The target was the 5'-deoxynucleotidase of Bittarella massiliensis.

Target sequence: MSGEVISPRQILDYLSLGEKLKCATRHCFTTSGRQESVAEHSFQLGLLCMLLWDSCPGVEMERVLQMCILHDMGEAFTGDIPTFLKTDGQRAVEDGAVDAMVDALPPALGARWRELYREMEQQCTPESRLYKGLDKIEALIQHNFSDISTWIPLEYQLNLHYADKECAPFPALTALRELVREETVAKIEAEKALDPGIVRPVYER

Starting nanobody, numbered sequentially rather than by an antibody scheme: QVQLVESGGGLVQPGRSLRLSCAASGYDFSEDLAAWYRQAPGKQRELVASISYDGSPAYADSVKGRFTISRDNGKNTVYLQMNSLKPEDTAVYYCNVDYDGYWGQGTQVTVSS

Folding the sequences together gives this model.
């Protein structure tokens, strides 16, 4: 019986992985000027999912919410490594650590988490595709909240079009994406108006 | 099946020019941001230049005025014209589309007297 139900010790062990996500920072900033944690990104993703609860016909939103909470657990082991710095070896270590984490859960709970991770990887269901769209658009929303001085040169162009493909299948997300784009443009134009001679890669040439 | 192939690297003397090409197959990136990154031995990969779907370019400060990024969406290809090359430009150059999307295998650029 105890091996079939998660123990208090196991709960504390898994919550310690959540603590590591609070300590892992992302290249994105809060309005207070500090770097966002991986855990904070996951919270915002879940909040966004809950706000869209009735806006995605035919999608099991409870399943999407579970994906949002779990999607970055691998970063408890590797930290958040920007995609342009992450090696194939680091991906393999992260994947192996996530597999081991899921394998250590009680069988029924482990089977449910394994299906969620497999589904997120395969991107073959509306739930997994919506989760990915939410994950990508949330990053753009957070950049719009941050001070533009924290943006790197790539973000001036990336933030205008990133996530468009993932949002397109979901009308409510597409509508949100357009408003986010408008706010991105306004943010860039406001910086340019305050310093017309500012040289940013997006606007040079 | 998606493949990005960089070409045009080589060994050149300081002050000379090279043109890099990145051709994509199995994926149409005409509506995506494309970028060139570089990585010198023992250093982290860094952004060199990016170009939006409408042709608007952006450059790292270290290459402004010397490098020009361009794209030909009809050929599904992005280019990096590198003029006035310096020894510090020595690196493997990588093509990228859609940020966390696709990467090429890299082409070596060596600037040495």
């Amino acid at each position: 019986m105890s091996g079939e139900v998660i123990s208090p010790r196991q709960i504390l062990d898994y919550l310690s992985l959540g603590e590591k996500l609070k300590c892992a920072t992302r290249h994105c900033f809060t309005t207070s000027g500090r770097q966002e944690s991986v855990a904070e990104h996951s919270f915002q993703l879940g909040l966004l999912c809950m706000l869209l609860w009735d806006s995605c016909p035919g999608v099991e939103m409870e399943r999407v919410l579970q994906m949002c909470i779990l999607h970055d657990m691998g970063e408890a082991f590797t930290g958040d490594i920007p995609t342009f710095l992450k090696t194939d070896g680091q991906r393999a270590v992260e994947d192996g650590a996530v597999d081991a984490m899921v394998d250590a859960l009680p069988p029924a709970l482990g089977a449910r988490w394994r299906e969620l991770y497999r589904e997120m990887e395969q991107q073959c269901t509306p739930e997994s595709r919506l989760y990915k769209g939410l994950d990508k658009i949330e990053a753009l929303i957070q950049h719009n909240f941050s001070d533009i001085s924290t943006w790197i040169p790539l973000e001036y162009q990336l933030n205008l079009h990133y996530a468009d493909k993932e949002c397109a299948p979901f009308p409510a997300l597409t509508a949100l994406r357009e408003l986010v784009r408008e706010e991105t443009v306004a943010k860039i134009e406001a910086e340019k108006a305050l310093d017309p001679g500012i040289v940013r890669p997006v606007y040079e040439r | 099946q998606v493949q990005l192939v960089e070409s045009g690297g080589g060994l050149v003397q300081p002050g000379r020019s090279l043109r890099l090409s990145c051709a994509a197959s199995g994926y149409d990136f005409s509506e995506d941001l494309a970028a060139w990154y570089r990585q010198a031995p023992g250093k982290q990969r860094e952004l060199v230049a990016s170009i939006s779907y409408d042709g608007s370019p952006a450059y790292a400060d270290s290459v402004k005025g010397r490098f020009t990024i361009s794209r030909d969406n009809g050929k599904n290809t992005v280019y990096l014209q590198m003029n006035s090359l310096k020894p510090e430009d020595t690196a493997v150059y990588y093509c990228n589309v859609d940020y966390d999307g696709y990467w090429g295998q890299g082409t070596q650029v060596t600037v040495s007297s």

Every structure described here, and every gain, loss or absence of change, was estimated by computation rather than measured.

## Design 1: D100E

Asp100, in the nanobody's CDR3, formed a salt bridge with the target's Lys136, hydrogen-bonded to its Tyr162 and lay against both that ring and Thr83. Lengthening it to glutamate weakened the modelled interaction, and the starting design was retained. No reliable binding arrangement emerged. Since the charge was conserved, the extra methylene may have carried the carboxylate past its partners.

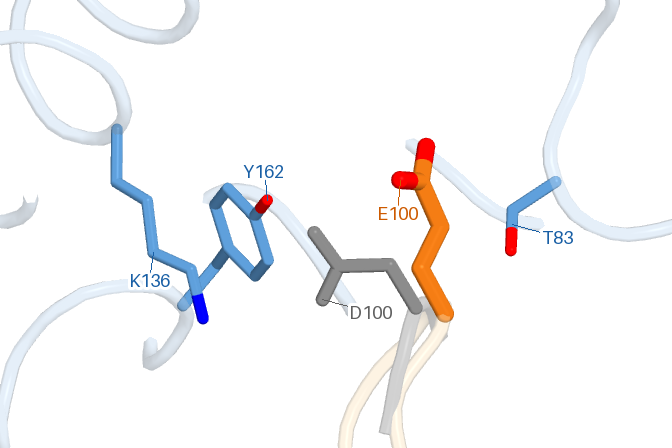
D100E overlaid on the earlier pose near Thr83, Lys136 and Tyr162, with the old side chain gray, the new one orange and target residues blue. Dashes in these pictures mark polar contacts in a single prediction; some don't hold up in repeat predictions, and the text doesn't count them.

## Design 2: D54G

Asp54, in CDR2, had no persistent contact with the target. With glycine there, the nanobody was more likely to bind, by the model, and became the best design so far. The pose shifted: the Gly54 backbone, Ser52 and Ser56 all hydrogen-bonded to the target's Glu204, and Tyr53 to the backbone of target Arg205. Removing a negative charge and freeing the backbone probably let the loop approach the acidic Glu204.

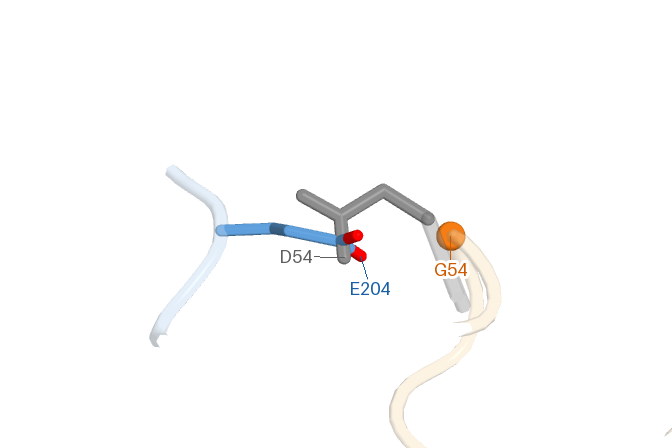
D54G and target Glu204.

## Design 3: D100E

Glutamate was tried again on the Gly54 background, where Asp100 still engaged the target's Thr83, Lys136 and Tyr162. The modelled interaction became far weaker, and the mutation was dropped. Again the pose was uncertain, suggesting that the new CDR2 contacts could not compensate for a poor fit in CDR3.

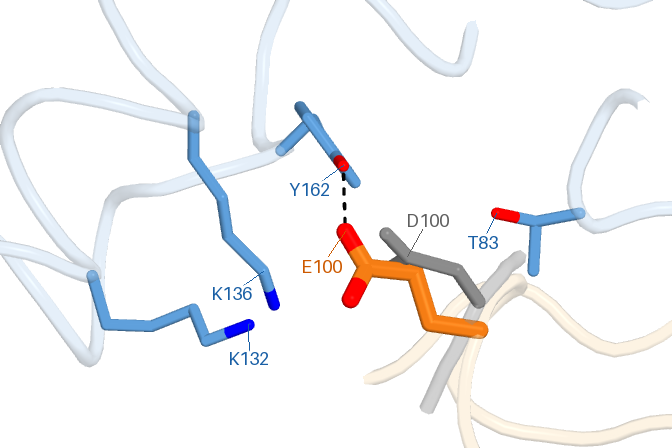
D100E among target Thr83, Lys132, Lys136 and Tyr162.

## Design 4: Y27R

Tyr27, in CDR1, rested against the target's Lys165 and hydrogen-bonded to it. Arginine left the predicted likelihood of binding about the same and was not adopted. It kept the packing and formed a salt bridge with target Glu166, but placed a positive charge beside Lys165, so attraction and repulsion may have cancelled.

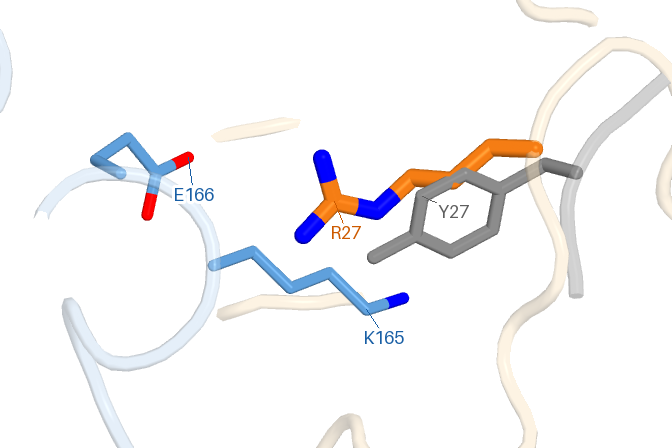
Y27R beside target Lys165 and Glu166.

## Design 5: S52A + A58L + Y99F

In CDR2, Ser52 hydrogen-bonded to the target's Glu204 and Ala58 touched its Pro201; in CDR3, Tyr99 lay against target Thr83, Phe84, Leu154 and Leu158. The triple mutant was less likely to bind, by the model, and was set aside.

Ala52 made no lasting contact, Leu58 additionally reached target Pro153, Leu154 and Gln157, and Phe99 exchanged Thr83 for Tyr162. Elsewhere, the nanobody's Leu33, Arg45 and Tyr53 lost contacts with Leu154, Phe84 and His161, respectively. These losses may have outweighed the added packing, but no single mutation could be blamed.

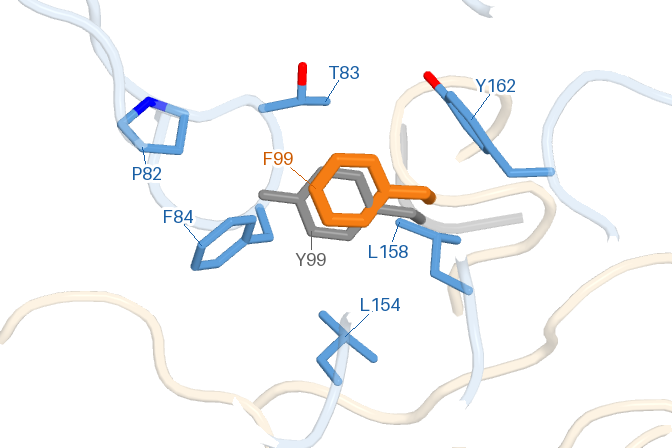
Y99F among target Pro82, Thr83, Phe84, Leu154, Leu158 and Tyr162.

## Design 6: F29W

Phe29, in CDR1, only grazed the target's Lys165. Tryptophan made the modelled interaction much weaker and was rejected. The complex could not be placed with confidence, which so slight a contact did not explain; the larger ring may have disturbed the loop itself.

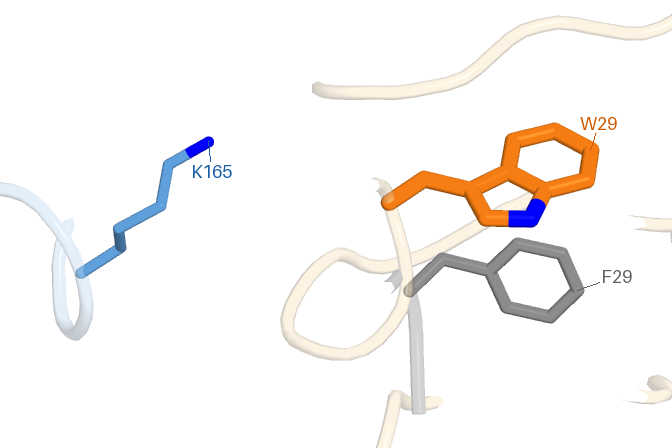
F29W near target Lys165.

## Design 7: E31D + P57A + D100E

Glu31 in CDR1 and Pro57 in CDR2 had marginal contacts with the target's His161 and Gln157, respectively, while Asp100 held its site at Thr83, Lys136 and Tyr162. By the model, this combination was far less likely to bind, and it was discarded. It yielded no dependable pose. D100E alone had been enough for such a loss, leaving the other two mutations untested in effect.

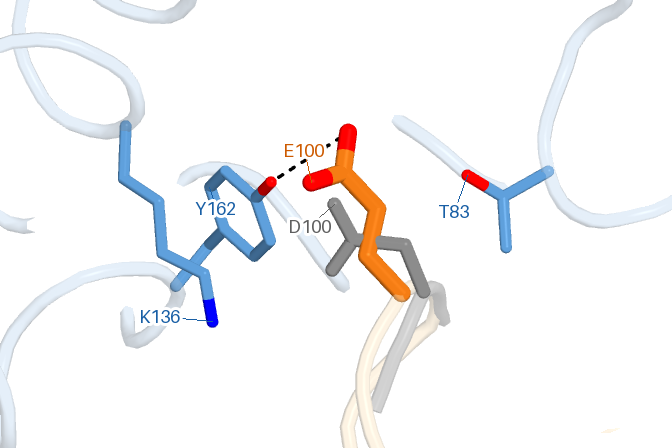
D100E with target Thr83, Lys136 and Tyr162.

## Design 8: Y99P

The CDR3 residue Tyr99 covered a largely hydrophobic target patch of Thr83, Phe84, Leu154 and Leu158. Introducing proline sharply weakened the modelled interaction, so tyrosine stayed. No convincing complex was found, plausibly because proline both removed the aromatic surface and constrained the backbone next to Asp100.

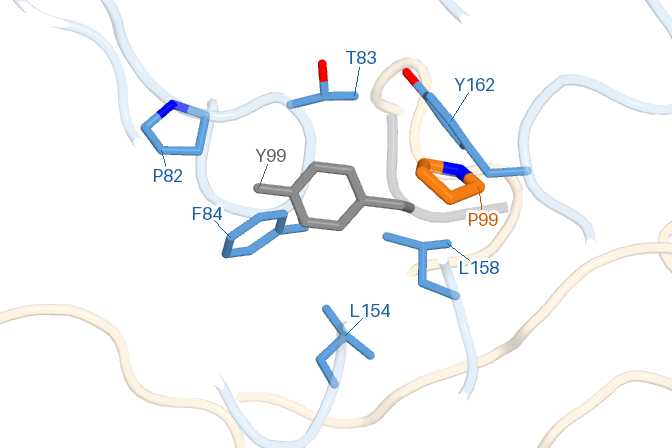
Y99P facing target Pro82, Thr83, Phe84, Leu154, Leu158 and Tyr162.

## Design 9: S50R + S52F + Y53R

All three CDR2 residues made hydrogen bonds to the target: Ser50 to Gln157, Ser52 to Glu204, and Tyr53 to the Arg205 backbone and to His161, against which it also packed. Replacing them made binding much less likely, by the model, and none of the mutations was kept. The pose was unresolved. Bulky side chains in place of two serines may have crowded the interface, although the individual effects were not separated.

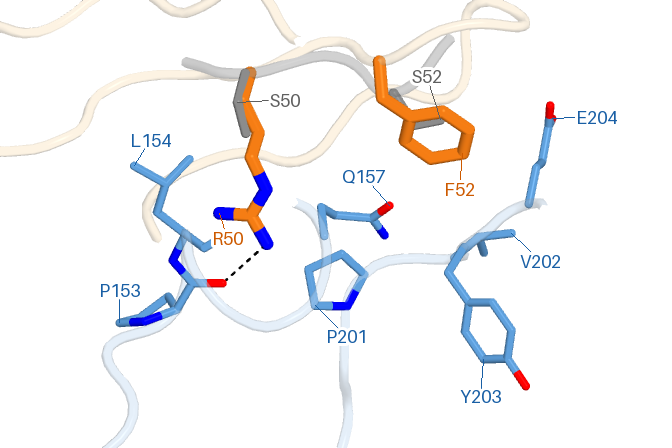
S50R and S52F near target Pro153, Leu154, Gln157 and Pro201 to Glu204.

## Design 10: S56Y

Ser56, in CDR2, touched the target's Val202 and hydrogen-bonded to Glu204 and, through its backbone, to Gln157. With tyrosine, the modelled interaction was essentially unchanged, and serine was retained. Tyr56 preserved the backbone bond and lay against Val202 and Glu204, but its own bond to Glu204 and that of the nanobody's Ser50 to Gln157 were absent. Packing apparently offset the lost polar contacts.

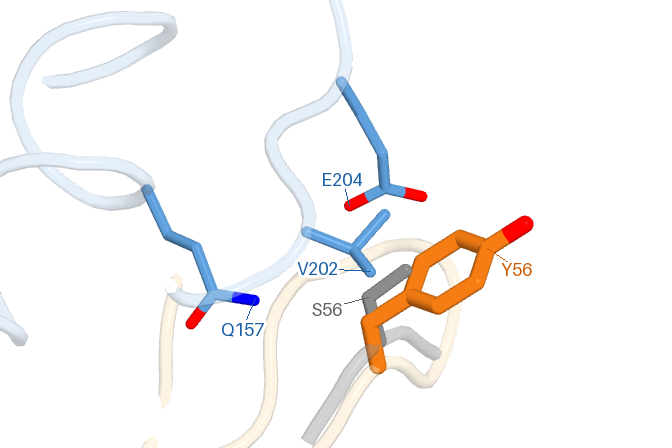
S56Y with target Gln157, Val202 and Glu204.

## Design 11: D98E

Asp98, in CDR3, formed a salt bridge with the target's Lys136 while sitting near its like-charged Glu166. The glutamate variant was far less likely to bind, by the model, and went no further. Its placement on the target was unreliable. As at position 100, preserving charge was insufficient; the longer side chain may have come too close to Glu166.

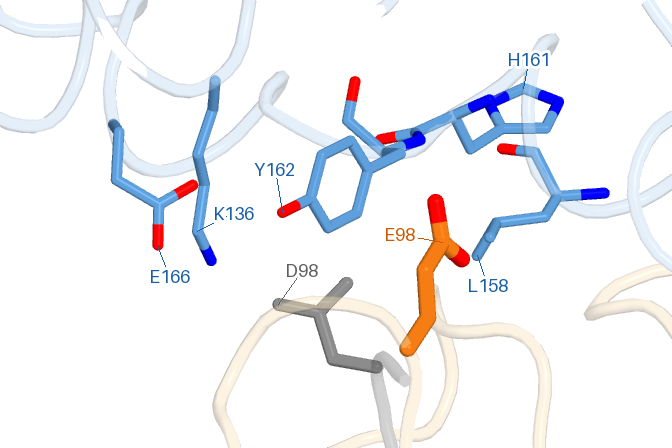
D98E overlaid on the earlier pose, with target Lys136, Leu158, His161, Tyr162 and Glu166.

## Design 12: Y27R + Y53S + A58L

Tyr27 in CDR1 engaged the target's Lys165, while in CDR2 Tyr53 contacted its His161 and Arg205, and Ala58 its Pro201. Together the mutations strengthened the modelled interaction, and all three were carried into the new best design so far.

Arg27 lay against Lys165 despite their shared charge, and Ser53 merely brushed His161 and Glu204. Leu58 spread across target Pro153, Leu154, Gln157 and Pro201, and the nanobody's Tyr99 gained contact with Tyr162. Fuller coverage of a mostly nonpolar surface by leucine was a plausible contributor, but A58L was never tested alone.

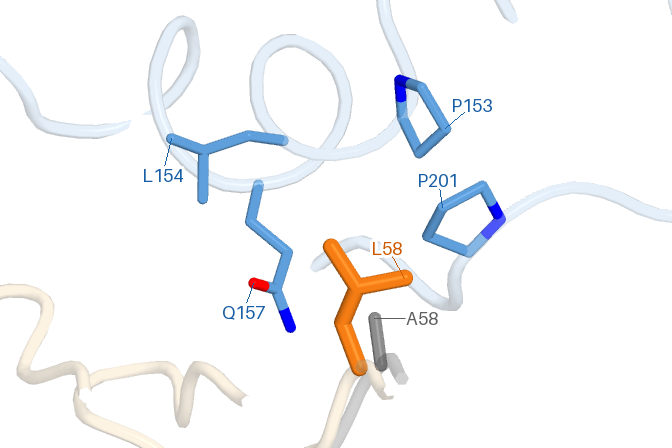
A58L among target Pro153, Leu154, Gln157 and Pro201.

## Design 13: E31Q + S52N + L58R

Glu31 in CDR1 scarcely reached the target's His161; in CDR2, Ser52 bonded to its Glu204 and Leu58 covered the patch around Pro153 and Pro201. The modelled interaction was much weaker after these mutations, which were abandoned. No trustworthy pose remained. A charge on the nonpolar patch or extra bulk at position 52 could have been responsible.

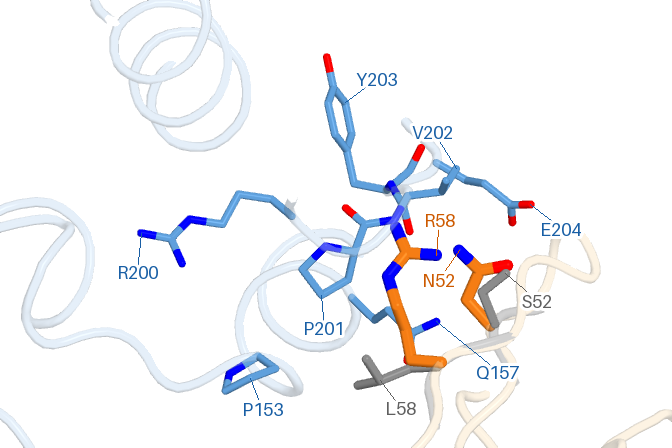
L58R and S52N overlaid on the earlier pose, near target Pro153, Gln157 and Arg200 to Glu204.

## Design 14: S52A

This mutation removed the CDR2 hydroxyl with which Ser52 hydrogen-bonded to the target's Glu204. By the model, the variant was more likely to bind, and it became the best design so far.

Ala52 packed against Glu204, which gained a hydrogen bond from the nanobody's Gly55 backbone, although Asp98 lost its salt bridge to target Lys136 and Tyr99 its contact with Tyr162. The small methyl group seemingly let the loop fit more closely around the glutamate. In hindsight, Y99F became the chief suspect in design 5, though the backgrounds differed.

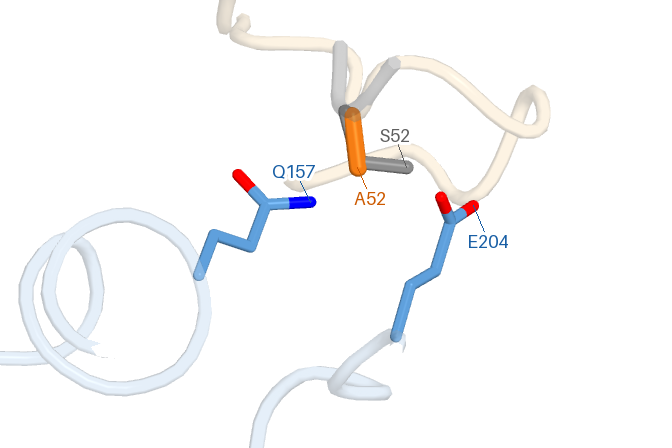
S52A near target Gln157 and Glu204.

## Design 15: L33V

Leu33, in CDR1, sat against Leu154, Gln157 and Leu158 on a target helix. Shortening it to valine greatly weakened the modelled interaction, so leucine was kept. The pose became uncertain, perhaps because valine, though also hydrophobic, could not reach across this surface.

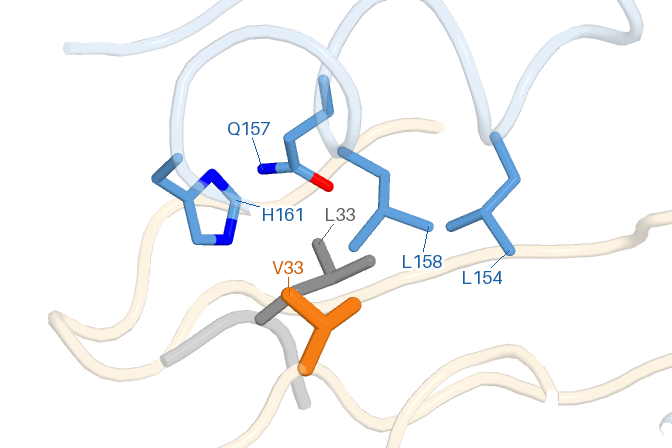
L33V facing target Leu154, Gln157, Leu158 and His161.

## Design 16: F29Y + G54Y + Y99I

Phe29 in CDR1 now had no stable target contact, the Gly54 backbone in CDR2 bonded to the target's Glu204, and Tyr99 in CDR3 covered its Thr83, Phe84, Leu154 and Leu158. The model rated this design far less likely to bind, and it was not retained. No clear arrangement was obtained. Losing either the flexible glycine or the aromatic ring at position 99 might have accounted for this.

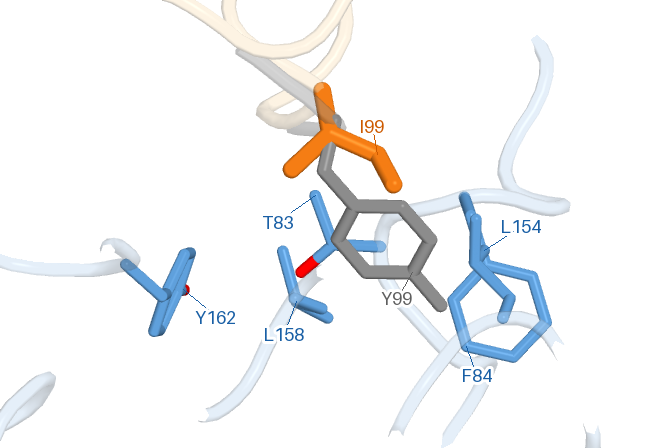
Y99I among target Thr83, Phe84, Leu154, Leu158 and Tyr162.

## Design 17: S53G

Ser53, in CDR2, made only glancing contact with the target's Glu204. Glycine made little difference to the modelled interaction and was not carried forward. The contact stayed marginal, and the nanobody's Tyr99 regained target Tyr162, suggesting that the serine side chain contributed little.

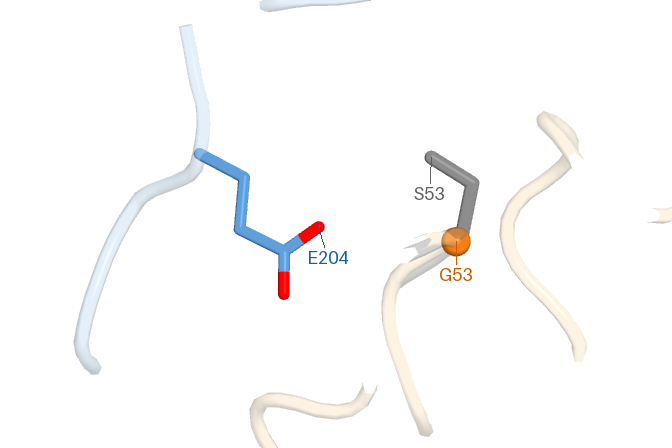
S53G near target Glu204.

## Design 18: D32L + G54K + D100P

Asp32 in CDR1 formed a salt bridge with the target's Lys165, Gly54 in CDR2 bonded to its Glu204, and Asp100 in CDR3 engaged its Thr83, Lys136 and Tyr162. Mutating all three made binding far less likely, by the model, and the best design so far stood. The complex was poorly defined, probably reflecting the removal of two salt bridges and the glycine, in unknown proportions.

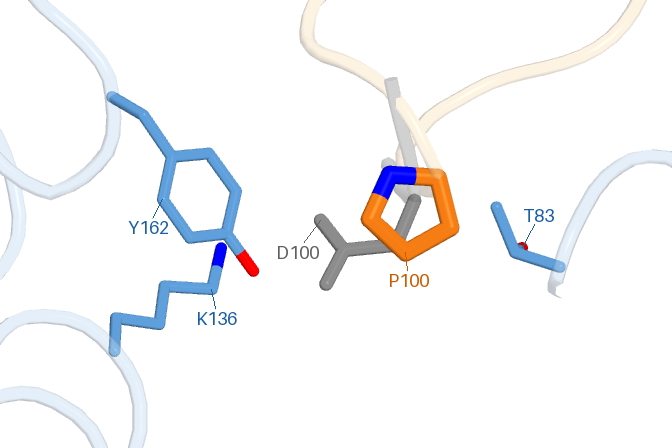
D100P overlaid on the earlier pose, with target Thr83, Lys136 and Tyr162.

## The final design and the target's preferences

The best design overall was design 14, carrying Y27R + S52A + Y53S + D54G + A58L. Its interface was confidently predicted, and by the model it was far more likely to bind than the starting nanobody.

Final sequence: QVQLVESGGGLVQPGRSLRLSCAASGRDFSEDLAAWYRQAPGKQRELVASIASGGSPLYADSVKGRFTISRDNGKNTVYLQMNSLKPEDTAVYYCNVDYDGYWGQGTQVTVSS

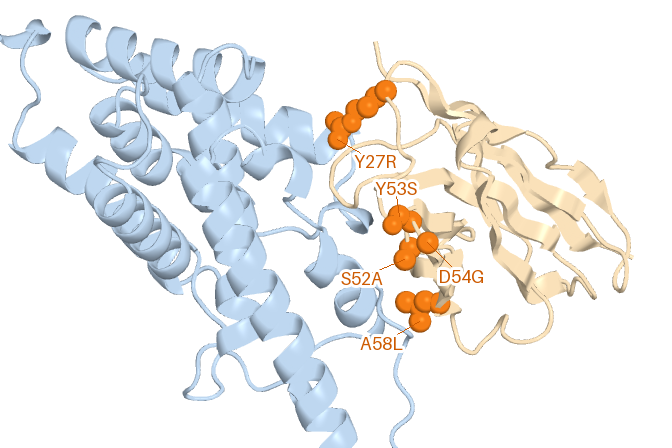
The final complex, with the target pale blue, the nanobody pale orange and the side chains that differ from the start as orange spheres.

The predictions favored a hydrophobic core, with the nanobody's Leu33 and Tyr99 on the target's Leu154 and Leu158, and probably Leu58 on its Pro153 and Pro201. Framework residues Tyr37, Trp103, Gln44 and Leu47, never mutated, added packing on target Phe84, Leu85 and Leu154. Around this core, the model preferred short acidic side chains at 98 and 100, with Asp100 paired to target Lys136, while Asp32 met Lys165. In CDR2 it favored alanine at 52 and glycine at 54, with backbone hydrogen bonds from residues 54 to 56 surrounding target Glu204.

Positions 27, 53 and 56 tolerated the substitutions tested singly. The changes to avoid, according to the predictions, were lengthening Asp98 or Asp100, shortening Leu33, enlarging Phe29 to tryptophan, placing aspartate at 54 or proline at 99 and, on the weaker evidence of combined mutations, otherwise replacing Tyr99 or adding bulk at 50, 52 or 54.